Target sequence, a bacterial carboxymuconolactone decarboxylase-like domain-containing protein: MTDPKKPGIEMRRHVMGDAFVDRALGNATEFTQPLQDFINEHAWGSVWNREGLPLKTRSLITLAALTALKCPQELKGHVRGALNNGCTVEEIREALLHCAVYAGVPAAVVAFRAAQEVIDEYQKPQ

Starting minibinder, 67 residues: GPEYPSLPRDNVTPEKTRERARLAVEYIEAGGSDPEQLEDAEFDIRIAIRLDPESDDAEARRFRRAL

Modelled complex:
């Protein structure tokens, strides 16, 4: 019997990794559970599962939006997600640099610092 | 019969994603029939296709054929 929420959770695990998803779901409380349900269903189970854009393109758009919104913690997760989806460090740099023009230099500086931390961690030997 | 176990995503890279899809294709081609495992295998193949949707090499065609 197929769980209707499974496609969203599987997509989220592919993009963000099991450790991220386990923390997000494991940290959920009665108060926050409806938000987790919404995220899994509408972002991961719906928009991310649409085939109209490549996965790497969706990641770069997400990075740009989070840069403009100044959400560096969420940005860090999605930098890892972009790398998981096959974005190169160069592509991530170009997307964030583009944001300096349209979202402002201070937002881009914050985004670059957050992304650098993830890129450094991602490049460590496994 | 053939099995397709759920593997953890603790080191998600494009190459690892393609490796999972190859195992998924092997499961399907071996006659795997468990509905939950088929759903997992098909998901893994679709993700690998979506990593490089413009590819039309032999592996990309094999992935699409398995679906």
């Amino acid at each position: 019997m197929t769980d209707p929420k499974k496609p969203g959770i599987e997509m989220r695990r592919h993009v963000m990794g099991d450790a991220f998803v386990d923390r997000a779901l494991g940290n959920a409380t009665e108060f926050t559970q409806p938000l987790q349900d919404f995220i899994n269903e509408h972002a991961w189970g719906s928009v991310w599962n649409r085939e109209g854009l490549p996965l790497k393109t969706r990641s770069l758009i997400t990075l740009a939006a989070l840069t403009a919104l100044k959400c560096p913690q969420e940005l860090k997760g999605h930098v890892r997600g972009a790398l998981n989806n096959g974005c190169t460090v160069e592509e991530i740099r170009e997307a964030l640099l583009h944001c300096a023009v349209y979202a402002g230099v201070p937002a881009a500086v914050v985004a670059f610092r957050a992304a650098q931390e993830v890129i450094d961690e991602y490049q460590k030997p496994q | 019969g053939p099995e397709y176990p759920s593997l953890p995503r603790d080191n998600v890279t494009p190459e690892k994603t393609r490796e999972r899809a190859r195992l998924a294709v092997e499961y399907i081609e071996a006659g795997g029939s468990d509905p939950e495992q088929l759903e997992d295998a098909e998901f893994d193949i679709r993700i690998a296709i979506r990593l490089d949707p413009e590819s039309d090499d032999a592996e990309a065609r094999r992935f699409r054929r398995a679906l």

The site is largely helical. It runs from the target's E10, M11, R13, H14 and D18 across to L55, N84 and N85, with R80 and Y122 nearby. The starting binder meets it with a loop, carrying R9 and V12, and with its second helix, carrying F43, I47, R50 and L51.

All structures and binding changes here are computed predictions, not measurements. Each trial makes replacements in the binder and is compared with the parent sequence, the best design up to that point.

Q: What does I47->Y, in the second helix, do?

A: It is predicted to improve binding. Isoleucine rests against the target's M11 and H14. Tyrosine keeps both contacts, extends to the target's L55 and hydrogen bonds to its N85. A long ring with a polar tip probably suits this nonpolar patch with an amide at its edge. The binder's loop also gains contacts, including a salt bridge from R9 to the target's E10. Y47 enters the parent sequence.

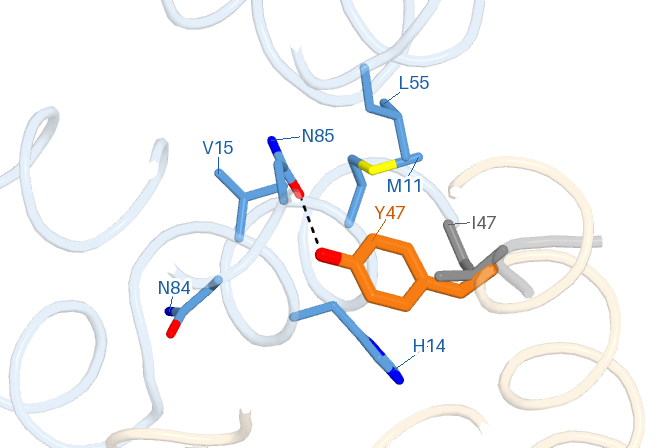
I47->Y, with the old side chain in gray, the new one in orange, and target residues including M11, H14, L55 and N85 in blue. Each close-up shows one of several predicted models, with close polar atoms joined by dashes; the discussion ignores those that don't recur across predictions.

Q: How does N11->S, in the loop, fare?

A: Predicted binding is about the same, and the parent sequence stays. Asparagine hydrogen bonds to the target's R80, while serine finds no lasting partner. That bond may be dispensable, or offset by new packing elsewhere, such as binder V12 against target N84.

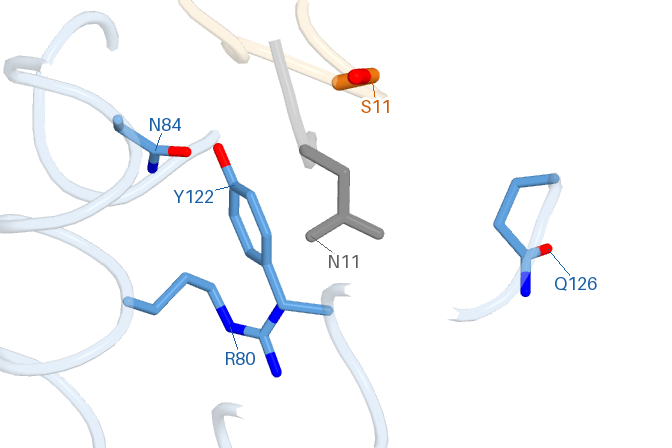
N11->S beside the target's R80, N84 and Y122.

Q: What follows from R9->H, also in the loop?

A: It is predicted to weaken binding. Arginine forms salt bridges with the target's E10 and D18. Histidine still lies against the target's R13 and H14 and hydrogen bonds to D18, but loses the bridges, probably because it is shorter and mostly uncharged.

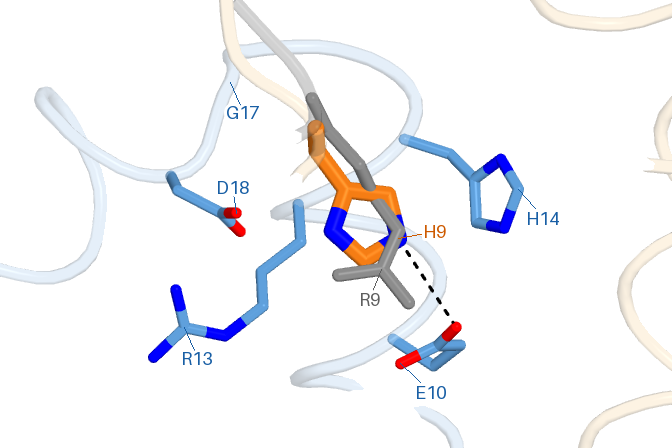
R9->H among the target's E10, R13, H14 and D18.

Q: What if N11->D in the loop joins E36->D and Y47->I in the second helix?

A: The variant comes out behind in the prediction. Binder position 11 loses its bond to target R80, and isoleucine gives up target L55 and N85, although D36 gains a salt bridge with target K5. Undoing the earlier tyrosine gain is a likely contributor, but this trial cannot separate the replacements.

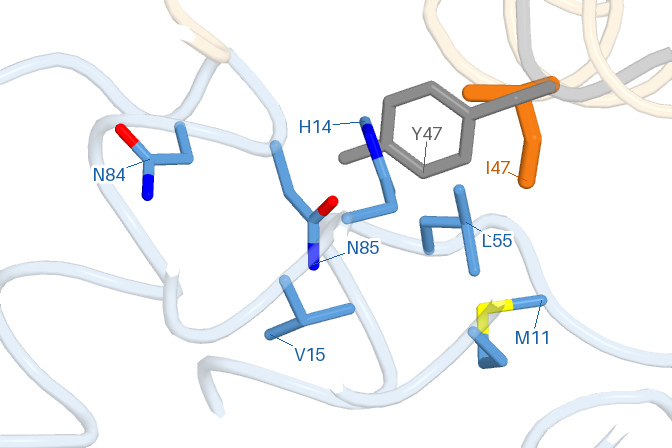
Y47->I near the target's M11, H14, L55 and N85.

Q: How does the second helix take L51->M?

A: Predicted binding is weaker. Both side chains touch the target's N85, so the local contact does not explain it. Elsewhere, binder R9 loses a backbone hydrogen bond with target D18, and binder P14 leaves target N84, hinting that the longer side chain shifts how the binder sits.

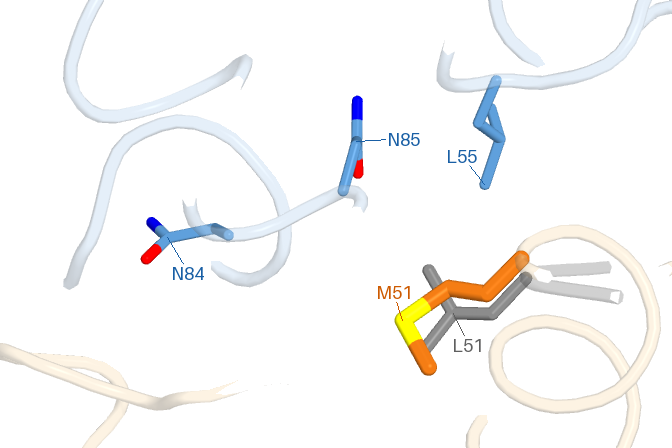
L51->M with the target's L55, N84 and N85.

Q: What comes of P8->A in the loop with F43->L and D44->N in the second helix?

A: The variant is predicted to bind far worse. In the parent sequence, F43 covers the target's P7, E10, M11 and H14, D44 hydrogen bonds to that same H14, and P8 only grazes target D18. The variant cannot be placed reliably, so its contacts are unknown. Losing a ring and a charge around the histidine is a plausible cause.

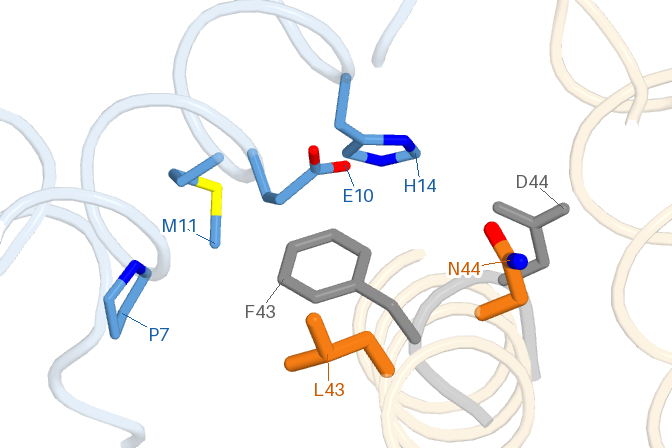
F43->L and D44->N facing the target's P7, E10, M11 and H14.

Q: What about E36->Q, E39->F and L51->P, all in the second helix?

A: Together they are predicted to impair binding greatly, and no dependable bound arrangement emerges. Neither glutamate has a regular partner in the parent sequence, while L51 rests on target N85. Proline lacks the backbone NH that helices use and may distort this one, though it is not tested alone.

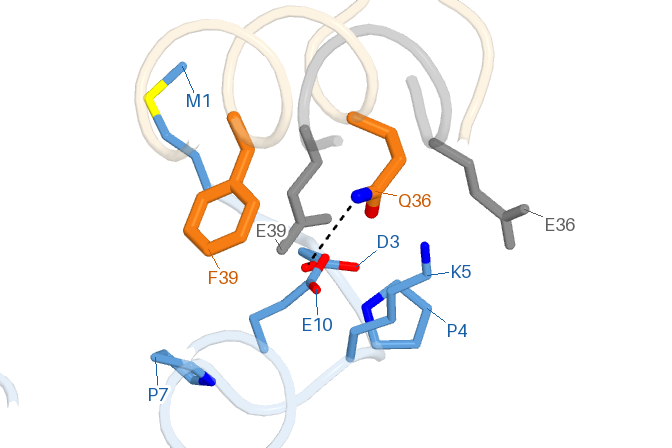
E39->F and E36->Q near the target's M1, K5, P7 and E10.

Q: How do P8->E, D44->K and Y47->F work out together?

A: They are predicted to weaken binding, and the variant's placement is uncertain. Phenylalanine lacks the hydroxyl that can bond to target N85, lysine reverses the charge beside target H14, and glutamate puts an acid near target D18. Any of these could contribute.

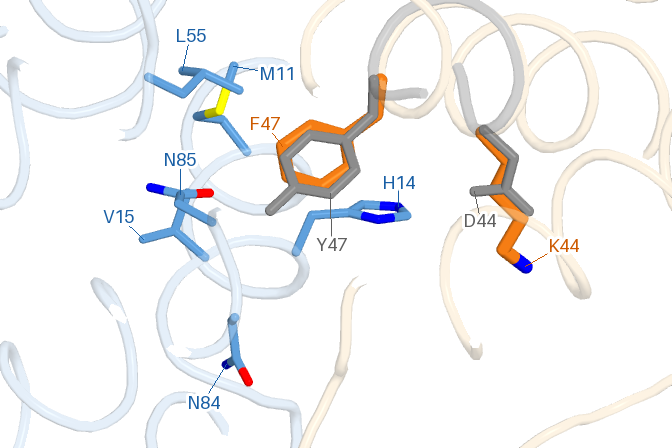
Y47->F and D44->K beside the target's M11, H14 and N85.

Q: What does E36->Y do alone?

A: It comes out behind in the prediction. The glutamate makes no persistent target contact, and the tyrosine variant has no trustworthy placement, so contacts leave this result unexplained.

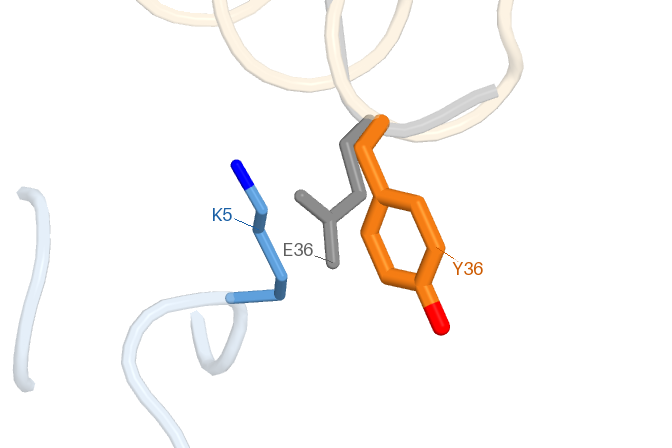
E36->Y near the target's K5, with the variant laid onto the earlier design's pose.

Q: What is the effect of D10->S in the loop?

A: It is predicted to impair binding. Aspartate lies against the target's D18 and A19 and hydrogen bonds to their backbone, whereas serine only brushes D18. Those bonds seem to be worth more than relief from the nearby like charge.

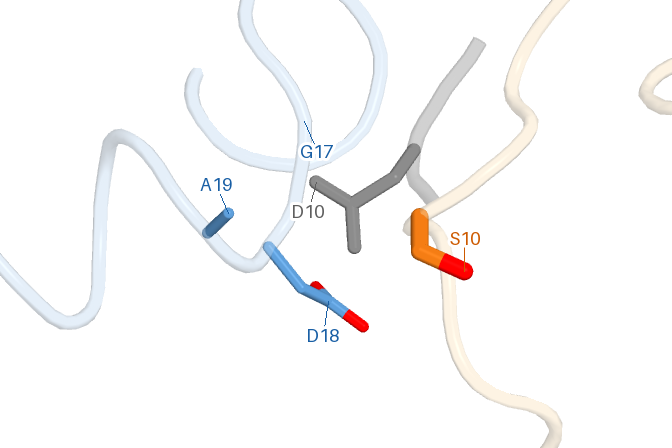
D10->S beside the target's G17, D18 and A19.

Q: How does Y47->T compare with the parent sequence?

A: Predicted binding is much weaker, with no reliable structure for the complex. Threonine has a hydroxyl too, but is probably too short to span the target's M11, H14 and L55 and reach N85 as tyrosine does. Its branching is also less suited to a helix.

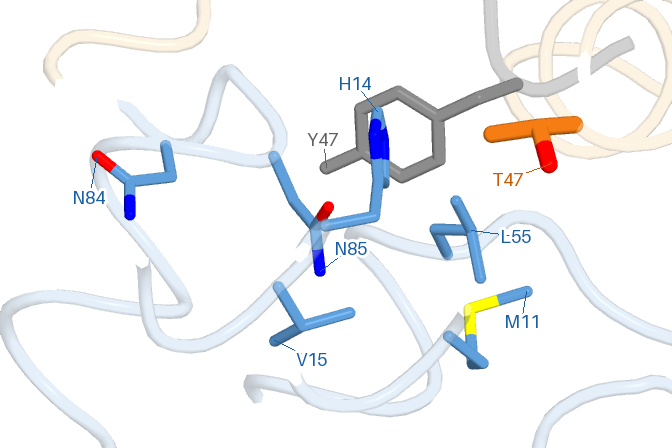
Y47->T with the target's M11, H14, L55 and N85.

Q: What happens with F43->Y, one helical turn away?

A: It is predicted to strengthen binding, and Y43 is carried forward. The ring keeps the target's P7 and E10 but trades M11 and H14 for K6. Elsewhere, binder P14 gains target G86, while binder R50 stops packing against target N49. The more polar ring may suit the charged neighbors, but no new hydrogen bond appears to explain the gain.

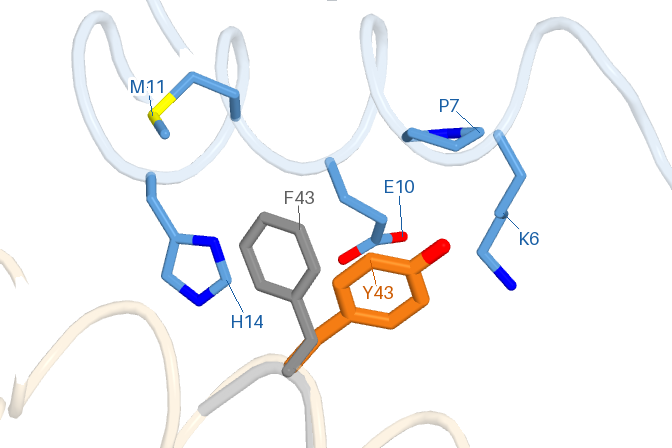
F43->Y among the target's K6, P7, E10, M11 and H14.

Q: What do R9->Q, D10->N and Y47->S do in combination?

A: The variant comes out far behind in the prediction, and its position on the target is unresolved. Glutamine cannot form arginine's salt bridges, asparagine alters the group that meets the target's backbone at D18 and A19, and serine removes the ring. Disturbing loop and helix at once may account for the large drop.

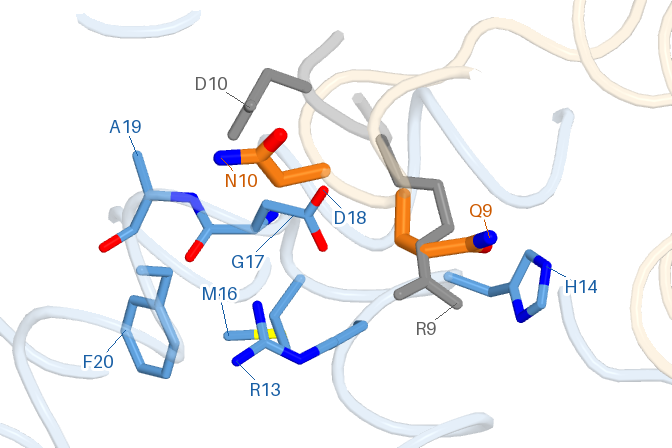
R9->Q and D10->N near the target's R13, H14, D18 and A19, with the variant laid onto the earlier design's pose.

Q: What about V12->N in the loop, E15->A in the first helix and Y43->F in the second?

A: The variant is predicted to bind better, and all three replacements enter the parent sequence. Valine only skims the target's N84 and Y122. Asparagine hydrogen bonds to the backbone of target H14, while its own backbone bonds to target N84. Binder position 15 has no stable contact before or after, and F43 returns to target M11 and H14. The new bonds are an appealing explanation, since phenylalanine earlier trails tyrosine, but no variant isolates them.

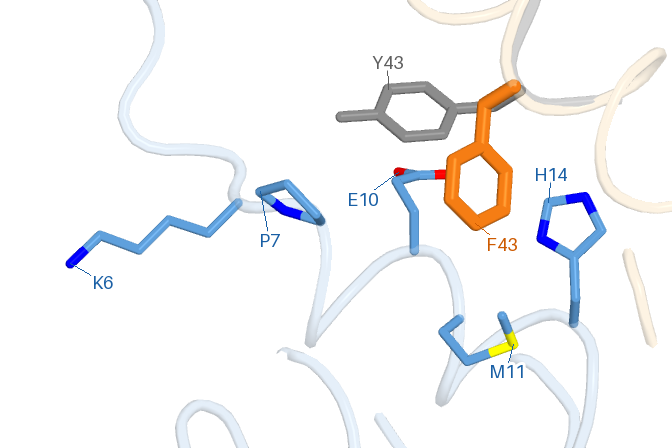
Y43->F facing the target's K6, P7, E10, M11 and H14.

Q: How do the loop replacements N11->T and T13->S fare with F43->L?

A: Predicted binding is far weaker, and the new contacts cannot be read with confidence. In the parent sequence, N11 bonds to target R80, both N11 and T13 lean on target Y122, and F43 covers target E10, M11 and H14. Leucine at 43 again accompanies a large loss, which suggests that the ring matters, though other replacements come with it both times.

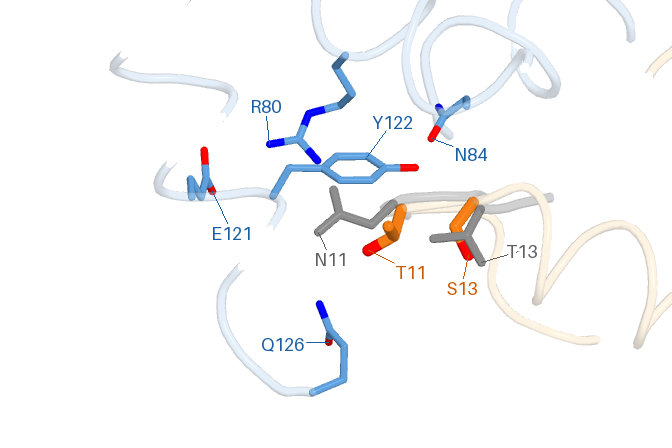
N11->T and T13->S near the target's R80, N84 and Y122.

Q: What does R9->Y do?

A: The variant is predicted to bind worse. Tyrosine preserves packing against the target's R13, H14 and D18, but loses the salt bridges to E10 and D18 and the backbone-to-backbone bond with D18. As with histidine, a ring seems a poor substitute for a long, positively charged side chain.

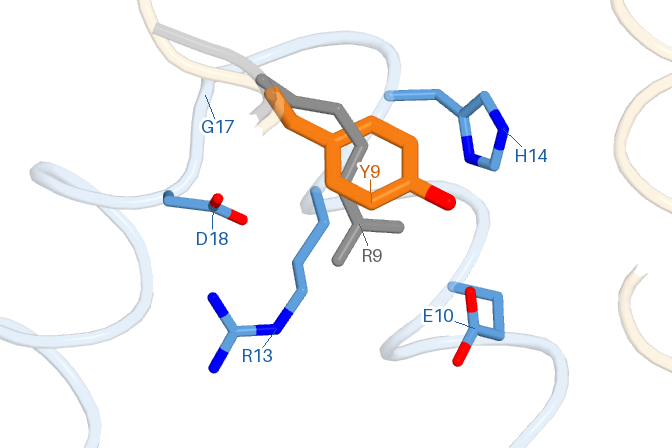
R9->Y among the target's E10, R13, H14 and D18.

Q: What results from E39->D in the second helix?

A: Predicted binding is essentially unchanged, so E39 stays. Glutamate has no consistent partner and aspartate only grazes the target's K6, as fits a position at the edge of the interface.

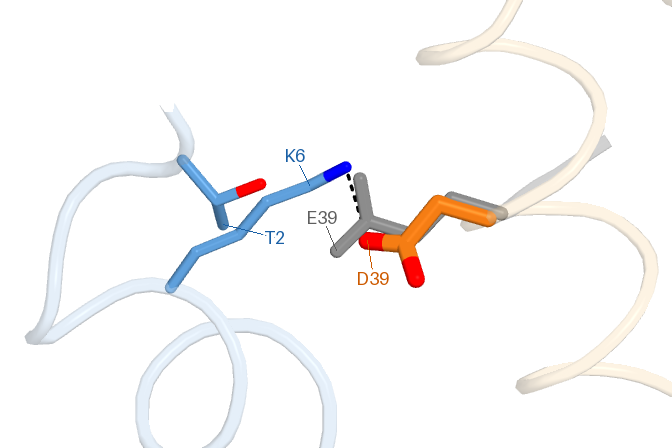
E39->D near the target's T2 and K6.

The best design overall carries V12->N, E15->A and I47->Y, and is predicted to bind far better than the start, with a confidently modelled interface.

Its sequence is: GPEYPSLPRDNNTPAKTRERARLAVEYIEAGGSDPEQLEDAEFDIRYAIRLDPESDDAEARRFRRAL

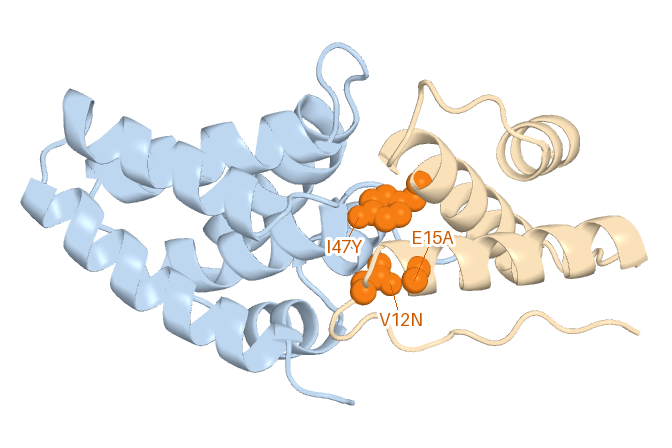
The whole final complex, with the target in pale blue, the binder in pale orange and the side chains that differ from the start as orange spheres.

Against this target, the predictions favor a polar loop working with an aromatic helix face. In the binder's loop, they favor arginine at 9 to pair with target E10 and D18, and aspartate at 10 to bond to the target's backbone at D18 and A19. Asparagine at 12 links target H14 and N84, though its support comes from a combined trial.

On the binder's second helix, the clearest preference is tyrosine at 47, which covers target M11, H14 and L55 and bonds to N85. Position 43 appears to want an aromatic ring, with the choice of phenylalanine or tyrosine left open, and leucine is preferred at 51. The best design also keeps D44 bonded to target H14, and its own R50, never varied, bonded to the target's backbone from W48 to R50.

The predictions argue against histidine or tyrosine at binder position 9, serine at 10, tyrosine at 36, small side chains at 47 and methionine at 51. Less directly, they also caution against leucine at 43 and proline at 51.